Q: How does a binder grip a surface where exposed tyrosines and an isoleucine lie among arginines, aspartates and polar amides? That is the problem at this site on the bacterial large ribosomal subunit protein uL18.

Target: MKNKKLLKKELRKKRIRSKIQGSDKKPRLSVYRSSKHIYAQVINDSKSETLVSVNDREVKDEKKRSKMEIALESGKIIAQKAIKQKIHEVVFDRNGNKYHGRVKALAEGAREGGLKF

Starting nanobody: QVKLEESGGGSVQAGGSLRLSCAASGHSFEILEGGWFRQVPGKEREGVARISIGSGKTWYADSVRDRFTISQDNAKNTVYLQMNSLKLEDTAIYYCTLLVPLLDPTPVPQWVWGQGTQVTVSS

Predicted structure:
């Protein structure tokens, strides 16, 4: 009989392993954030191939939107690009970031733009 | 430009182990994603393992689960594939791929692929 301590260690190891995997039918929307910029890619993990992408510099805003507003618009843009490629559903991957702030804003923009996840 | 150097391939008897390495050179940066694919001649390339560096989360194909382990050394910009309990069916050309940031003017991350390294498992 395995002792309780060893079993807990095995369960912790399993929590590190993830089943998040994009495919050509339901690709992975992955968000990468730095201090000044936010990027997103829709990835077919079966080929390690980026299908569409967005960086926040693509947001044309002469009135100096906040970083949150820019992230929201970036989400709308990548959703529009994805839908043009007939991609309507994705698996969202926050890459270890908390689901708030710019990461949340991008996700909400992508949903507003028509992506289901 | 970023170049990938793959190493650690070769021939091994069934039940043996090999460790593949994939090192990125040519620039100082953080790897965002790492992955290993394999291809048997005449068949489509298939995914083997993936790691997301920021989260540490991994994925494995069912055929290699619990036998292969993907890991990384971010200080060396290197991703590893530890292959244990190797089977004849694991014989293939193994390719690493890394998602790396590009510098100016468009810092959109890009996938870079290795040249491939042969792994041959014999009985």
């Amino acid at each position: 009989m395995k002792n309780k301590k060893l079993l807990k260690k095995e369960l912790r190891k399993k929590r590190i392993r993830s089943k998040i995997q994009g495919s050509d039918k339901k690709p992975r929307l992955s968000v990468y954030r730095s201090s000044k910029h936010i990027y997103a890619q829709v990835i077919n993990d079966s080929k390690s191939e980026t299908l569409v992408s967005v960086n926040d510099r693509e947001v044309k805003d002469e009135k100096k939107r906040s970083k949150m507003e820019i992230a929201l618009e970036s989400g709308k843009i990548i959703a529009q690009k994805a839908i043009k490629q007939k991609i309507h559903e994705v698996v969202f991957d926050r890459n270890g970031n908390k689901y708030h702030g710019r990461v949340k804003a991008l996700a909400e923009g992508a949903r507003e733009g028509g992506l289901k996840f | 430009q970023v170049k990938l150097e793959e190493s650690g391939g070769g021939s091994v008897q069934a039940g043996g182990s090999l460790r593949l390495s994939c090192a990125a050179s040519g620039h100082s940066f953080e790897i965002l994603e790492g992955g290993w694919f394999r291809q048997v001649p005449g068949k489509e390339r298939e995914g083997v393992a993936r790691i997301s560096i920021g989260s540490g989360k991994t994925w494995y194909a069912d055929s290699v689960r619990d036998r292969f382990t993907i890991s990384q050394d971010n200080a060396k910009n290197t991703v590893y594939l530890q292959m244990n309990s190797l089977k004849l069916e694991d014989t293939a050309i193994y390719y690493c791929t890394l998602l790396v940031p590009l510098l100016d003017p468009t810092p959109v991350p890009q996938w870079v692929w290795g040249q491939g390294t042969q792994v041959t498992v014999s009985s």

A: It has to cover the nonpolar groups while leaving the polar ones with partners or water. Every structure and binding outcome here comes from computation rather than experiment. Numbering runs sequentially along each chain, without an antibody scheme.

Q: What does p.Gly54Ser do in CDR2?

A: The glycine only grazes target Asn95. Predicted binding is essentially unchanged, so the starting design remains the running best. Serine hydrogen-bonds to the Asn95 backbone, perhaps merely replacing a bond to water.

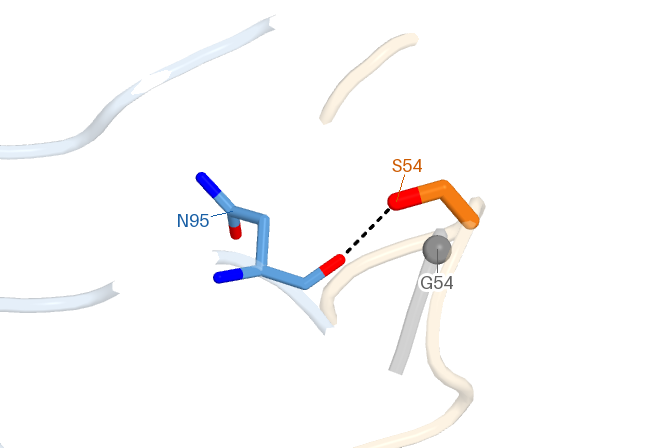
The edit p.Gly54Ser beside target Asn95, with the old side chain gray, the new one orange and target residues blue. These views use one predicted model apiece and draw its polar contacts as dashes; the text goes by what most predictions agree on, which may be fewer bonds.

Q: And p.Trp111Phe in CDR3?

A: The tryptophan lies against target Ile43, Ser48 and Glu49 and hydrogen-bonds to Thr50. This candidate comes out ahead in the prediction and becomes the running best. Phenylalanine keeps the packing without the hydrogen bond, suggesting that a smaller ring fits better.

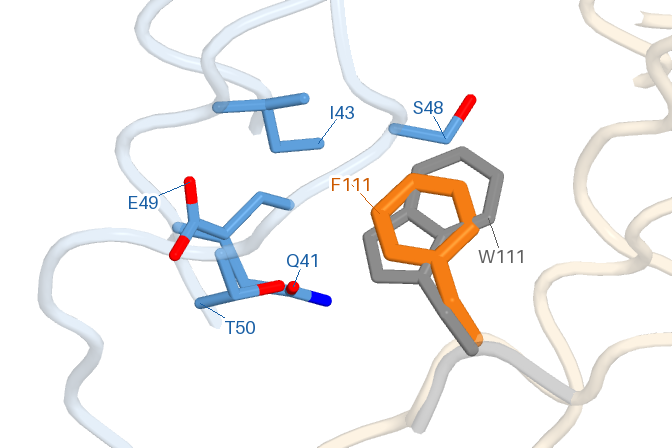
The edit p.Trp111Phe with target Ile43, Ser48, Glu49 and Thr50.

Q: What about p.Leu32Gly in CDR1?

A: The leucine rests on target Tyr32. Removing its side chain is predicted to impair binding. Glycine hardly reaches the ring, so lost nonpolar contact is the likely cost.

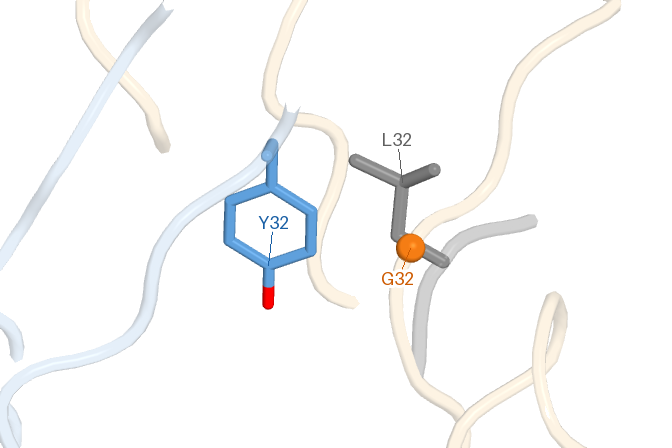
The edit p.Leu32Gly beside target Tyr32.

Q: How does p.Gly54Ser fare now that the binder carries Phe111?

A: Here the glycine brushes target Asn95 and Gly96. The prediction is level with the running best, and the edit is dropped. The same bond to the Asn95 backbone forms, again without evident benefit.

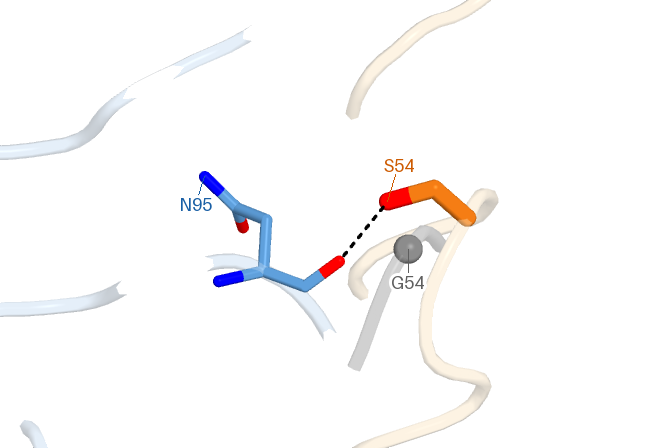
The edit p.Gly54Ser near target Asn95.

Q: What if p.Thr106Asp and p.Val108Gly come together in CDR3?

A: The threonine has no steady partner, while the valine contacts target Ser53 and Asn55. Predicted binding hardly moves, and neither edit is kept. Aspartate skims Asn55, and glycine skims Tyr39 and Asn55. Their individual effects cannot be separated.

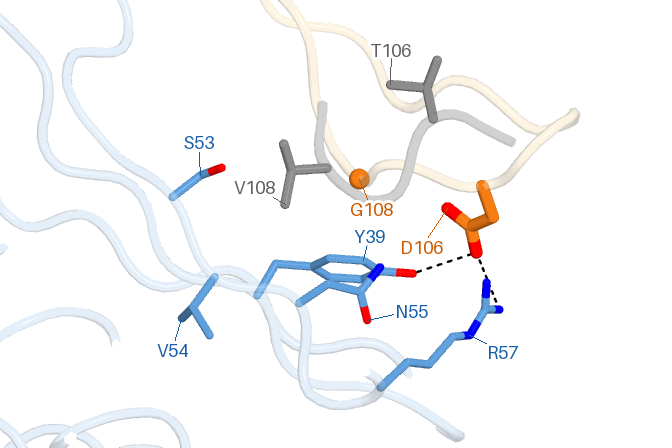
The edits p.Thr106Asp and p.Val108Gly with target Tyr39, Ser53, Asn55 and Arg57.

Q: What happens with p.Pro109Glu?

A: This CDR3 proline leans on target Tyr39, and its backbone hydrogen-bonds to Gln41. The candidate comes out far behind in the prediction. Glutamate holds no lasting contact, so proline probably supplies both packing and a loop shape that positions the backbone.

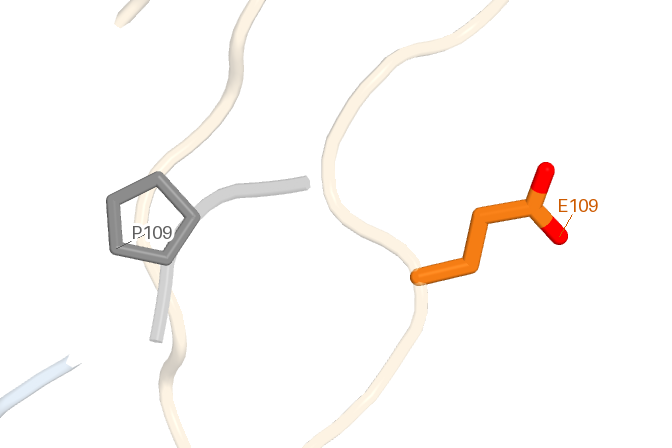
The edit p.Pro109Glu, with the old binder laid onto the new pose and no target residue near enough to draw.

Q: And p.Arg50Gly in CDR2?

A: The arginine lies against target Asp45, forms a salt bridge with it, and hydrogen-bonds to Gln21 and the Ile20 backbone, despite the like charge of nearby Arg28. The edit is predicted to impair binding severely. No reliable pose emerges, plausibly because that polar network anchors the nanobody.

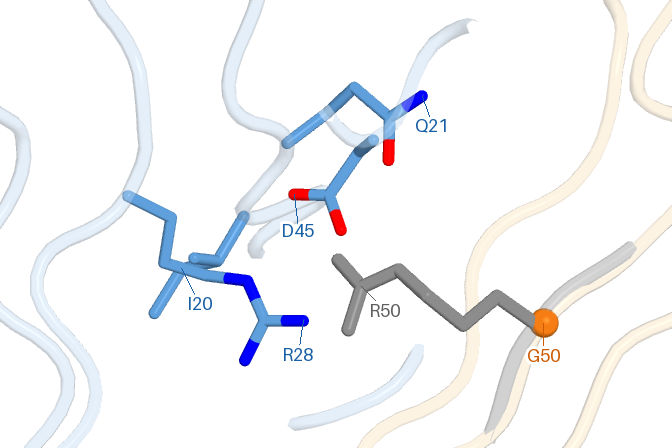
The p.Arg50Gly variant laid onto the earlier pose, with target Ile20, Gln21, Arg28 and Asp45.

Q: How does the isomer swap p.Leu99Ile do?

A: This CDR3 leucine sits against target Tyr32. Isoleucine falls far behind the running best in the prediction. It only brushes Tyr32, Gln41 and Ile43, and binder Arg50 loses its packing against target Asp45. Branching nearer the backbone may shift how the binder seats.

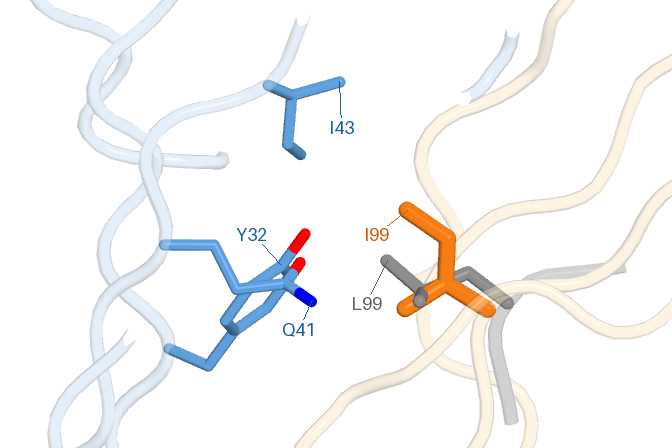
The edit p.Leu99Ile with target Tyr32, Gln41 and Ile43.

Q: What about adding a hydroxyl with p.Phe111Tyr?

A: The phenylalanine covers target Ile43, Ser48 and Glu49. The prediction is about even, so it stays. Tyrosine still meets Ile43 and Ser48, consistent with either six-membered ring suiting this patch.

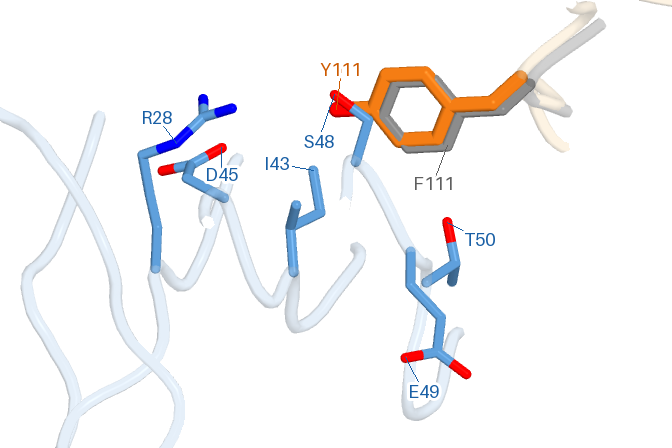
The edit p.Phe111Tyr with target Ile43, Ser48 and Glu49.

Q: And p.Leu99Val?

A: The leucine's partner is still target Tyr32. A large loss of binding is predicted. Valine keeps that contact, so touching the ring does not explain the result. As with isoleucine, binder Arg50 loses its packing against target Asp45, hinting that beta-branching disturbs the wider fit.

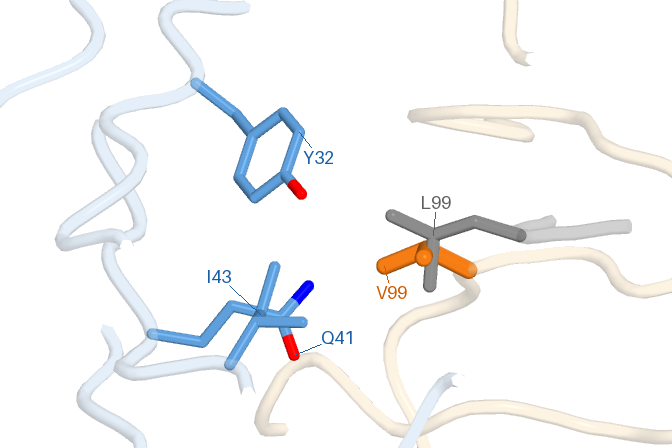
The edit p.Leu99Val with target Tyr32, Gln41 and Ile43.

Q: What comes of pairing p.Ser52Tyr in CDR2 with p.Thr106Asp?

A: The serine just reaches target Asn95, and the threonine has no regular contact. Together the edits are predicted to improve binding, and both enter the running best. Tyrosine settles against target Arg28 and Asp45, while aspartate grazes Asn55. Binder Arg50 gives up its salt bridge and its bond to Ile20, moves away from Arg28 and bonds to the Asp45 backbone. Added packing and reduced repulsion may help, though neither edit is isolated.

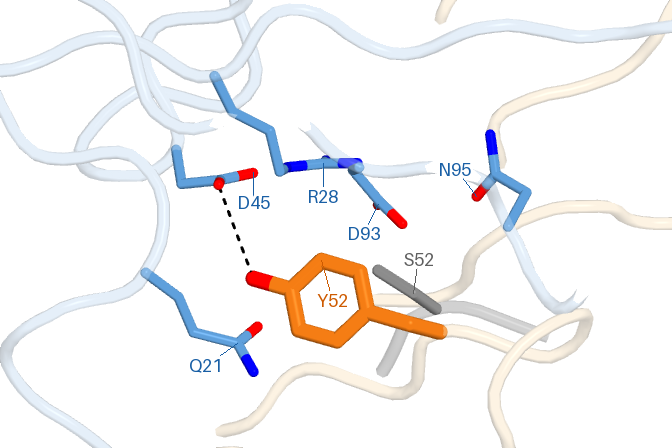
The edit p.Ser52Tyr with target Arg28, Asp45 and Asn95.

Q: How about p.Pro107Val in CDR3?

A: The proline contacts target Tyr39 and Asn55. Valine comes out ahead in the prediction and is carried forward. It scarcely touches Tyr39, but its neighbors rearrange: binder Pro101 meets target Tyr32, and the backbones of binder Pro105 and Asp106 bond to target Tyr39 and Asn55 respectively, although binder Val108 leaves Asn55. Releasing proline's constraint probably lets the loop settle better.

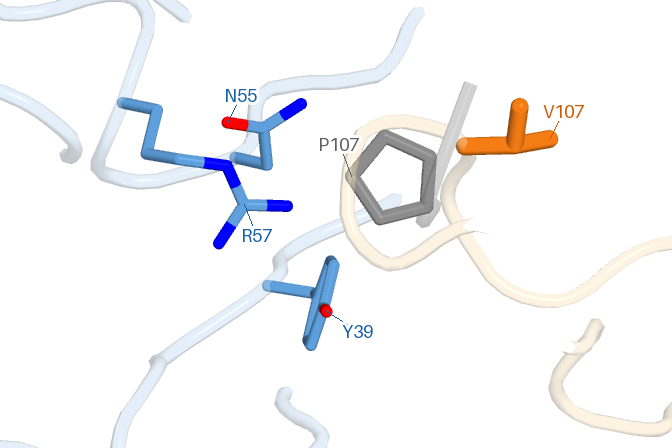
The edit p.Pro107Val with target Tyr39, Asn55 and Arg57.

Q: What do p.Lys57Tyr and p.Pro105Gly do together?

A: The CDR2 lysine rests on target Ile20, and the CDR3 proline's backbone bonds to Tyr39. The pair is predicted to impair binding. Yet both contacts persist, with tyrosine adding Ile16 and glycine a backbone bond to Arg57. The contacts do not explain the loss, and either edit could be responsible.

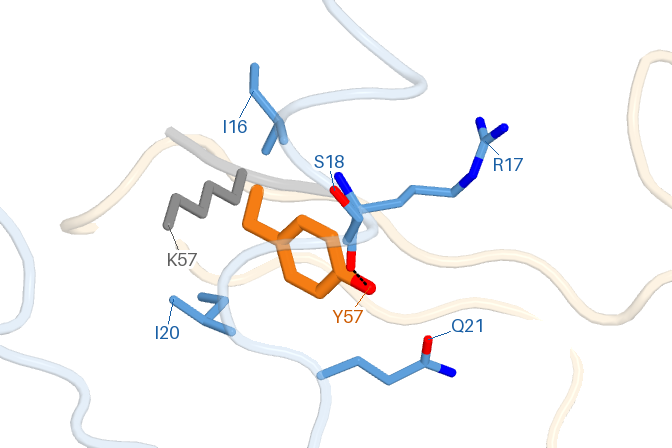
The edit p.Lys57Tyr with target Ile16 and Ile20.

Q: And p.Thr58Ser in CDR2?

A: The threonine has no stable hold on the target. This candidate ties in the prediction and is set aside. Serine makes a backbone-to-backbone hydrogen bond with target Ser18, which apparently adds little.

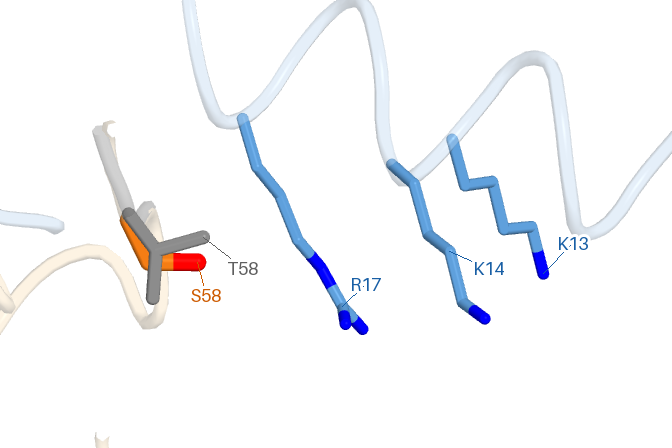
The edit p.Thr58Ser with target Lys13, Lys14 and Arg17.

Q: What does p.Tyr52His do?

A: In the running best, the tyrosine nestles against target Ile20, Arg28 and Asp45 and hydrogen-bonds to Asp45. Histidine comes out behind in the prediction. It makes only glancing contact with Arg28, Asp93 and Asn95, and binder Lys57 leaves target Ile20. Tyrosine's longer reach and hydroxyl probably matter here.

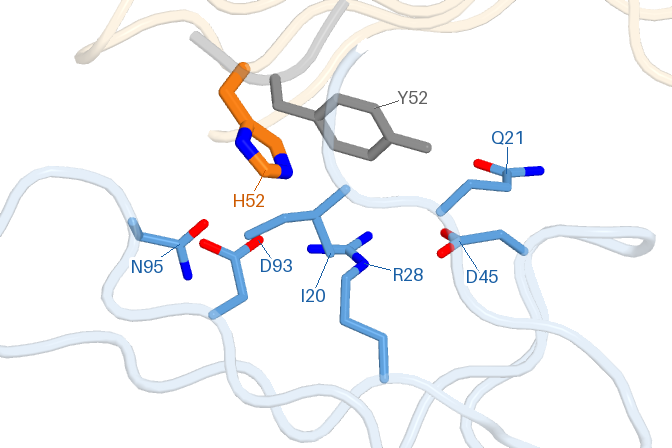
The edit p.Tyr52His with target Ile20, Arg28, Asp45, Asp93 and Asn95.

Q: What about introducing a charge with p.Thr58Glu?

A: The threonine still lacks a steady partner. Predicted binding stays much the same, so the running best stands. Glutamate skims target Arg15 through Ser18. Binder Asp62 gains a salt bridge to target Arg17 while binder Tyr52 loses packing against Asp45, and these changes may cancel.

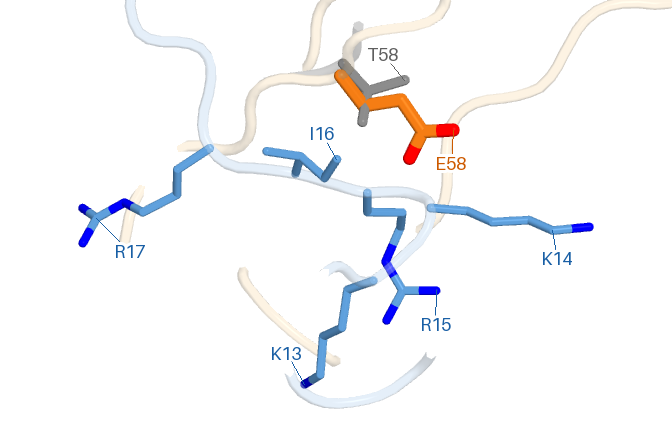
The edit p.Thr58Glu with target Arg15, Ile16 and Arg17.

Q: And p.Gly56Glu, also in CDR2?

A: The glycine makes no consistent target contact. The prediction shows no real change, and the edit is not kept. Glutamate finds no partner either and probably faces water, although binder Tyr52 loses its hydrogen bond to target Asp45.

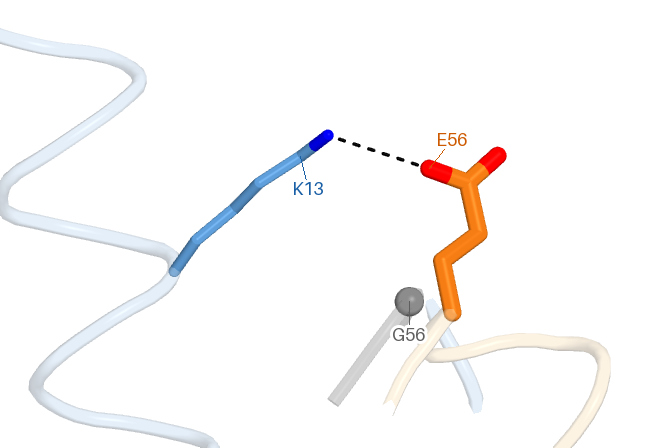
The edit p.Gly56Glu with target Lys13.

Q: Which design is best overall?

A: The one carrying p.Ser52Tyr, p.Thr106Asp, p.Pro107Val and p.Trp111Phe. It comes out far ahead of the start in the prediction, with a confidently modelled interface.

Its sequence: QVKLEESGGGSVQAGGSLRLSCAASGHSFEILEGGWFRQVPGKEREGVARIYIGSGKTWYADSVRDRFTISQDNAKNTVYLQMNSLKLEDTAIYYCTLLVPLLDPDVVPQFVWGQGTQVTVSS

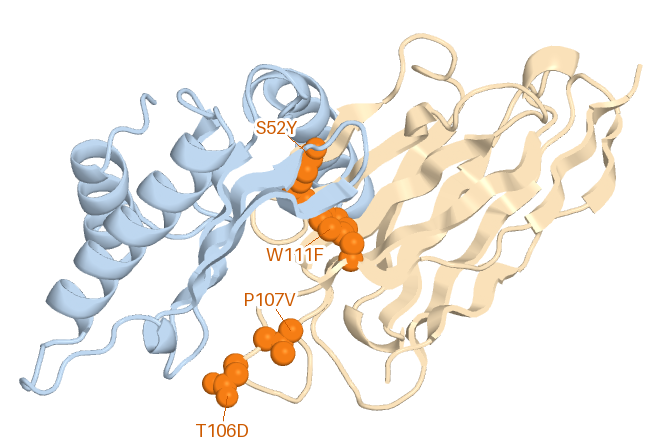
The whole final complex, with the target pale blue, the binder pale orange and side chains that differ from the start as orange spheres.

Q: So what does this target want from a binder?

A: In CDR2, the predictions favor arginine at 50 to bond with target Gln21 and Asp45, and tyrosine at 52 to span Ile20, Arg28 and Asp45. Near target Tyr32 they favor leucines at binder positions 32 and 99, and over Ile43 and Ser48, phenylalanine or tyrosine at 111. CDR3 does best with proline at 109 but valine at 107, an arrangement that brings its backbone to target Tyr39 and Asn55. Binder Asp106 forms a salt bridge with target Arg57 in the final model, though its own contribution is unresolved.

The predictions argue against glycine at binder positions 32 or 50, beta-branched residues at 99, histidine at 52 and glutamate at 109. The polar edits tried at 54, 56 and 58 make little predicted difference, even when they add a hydrogen bond.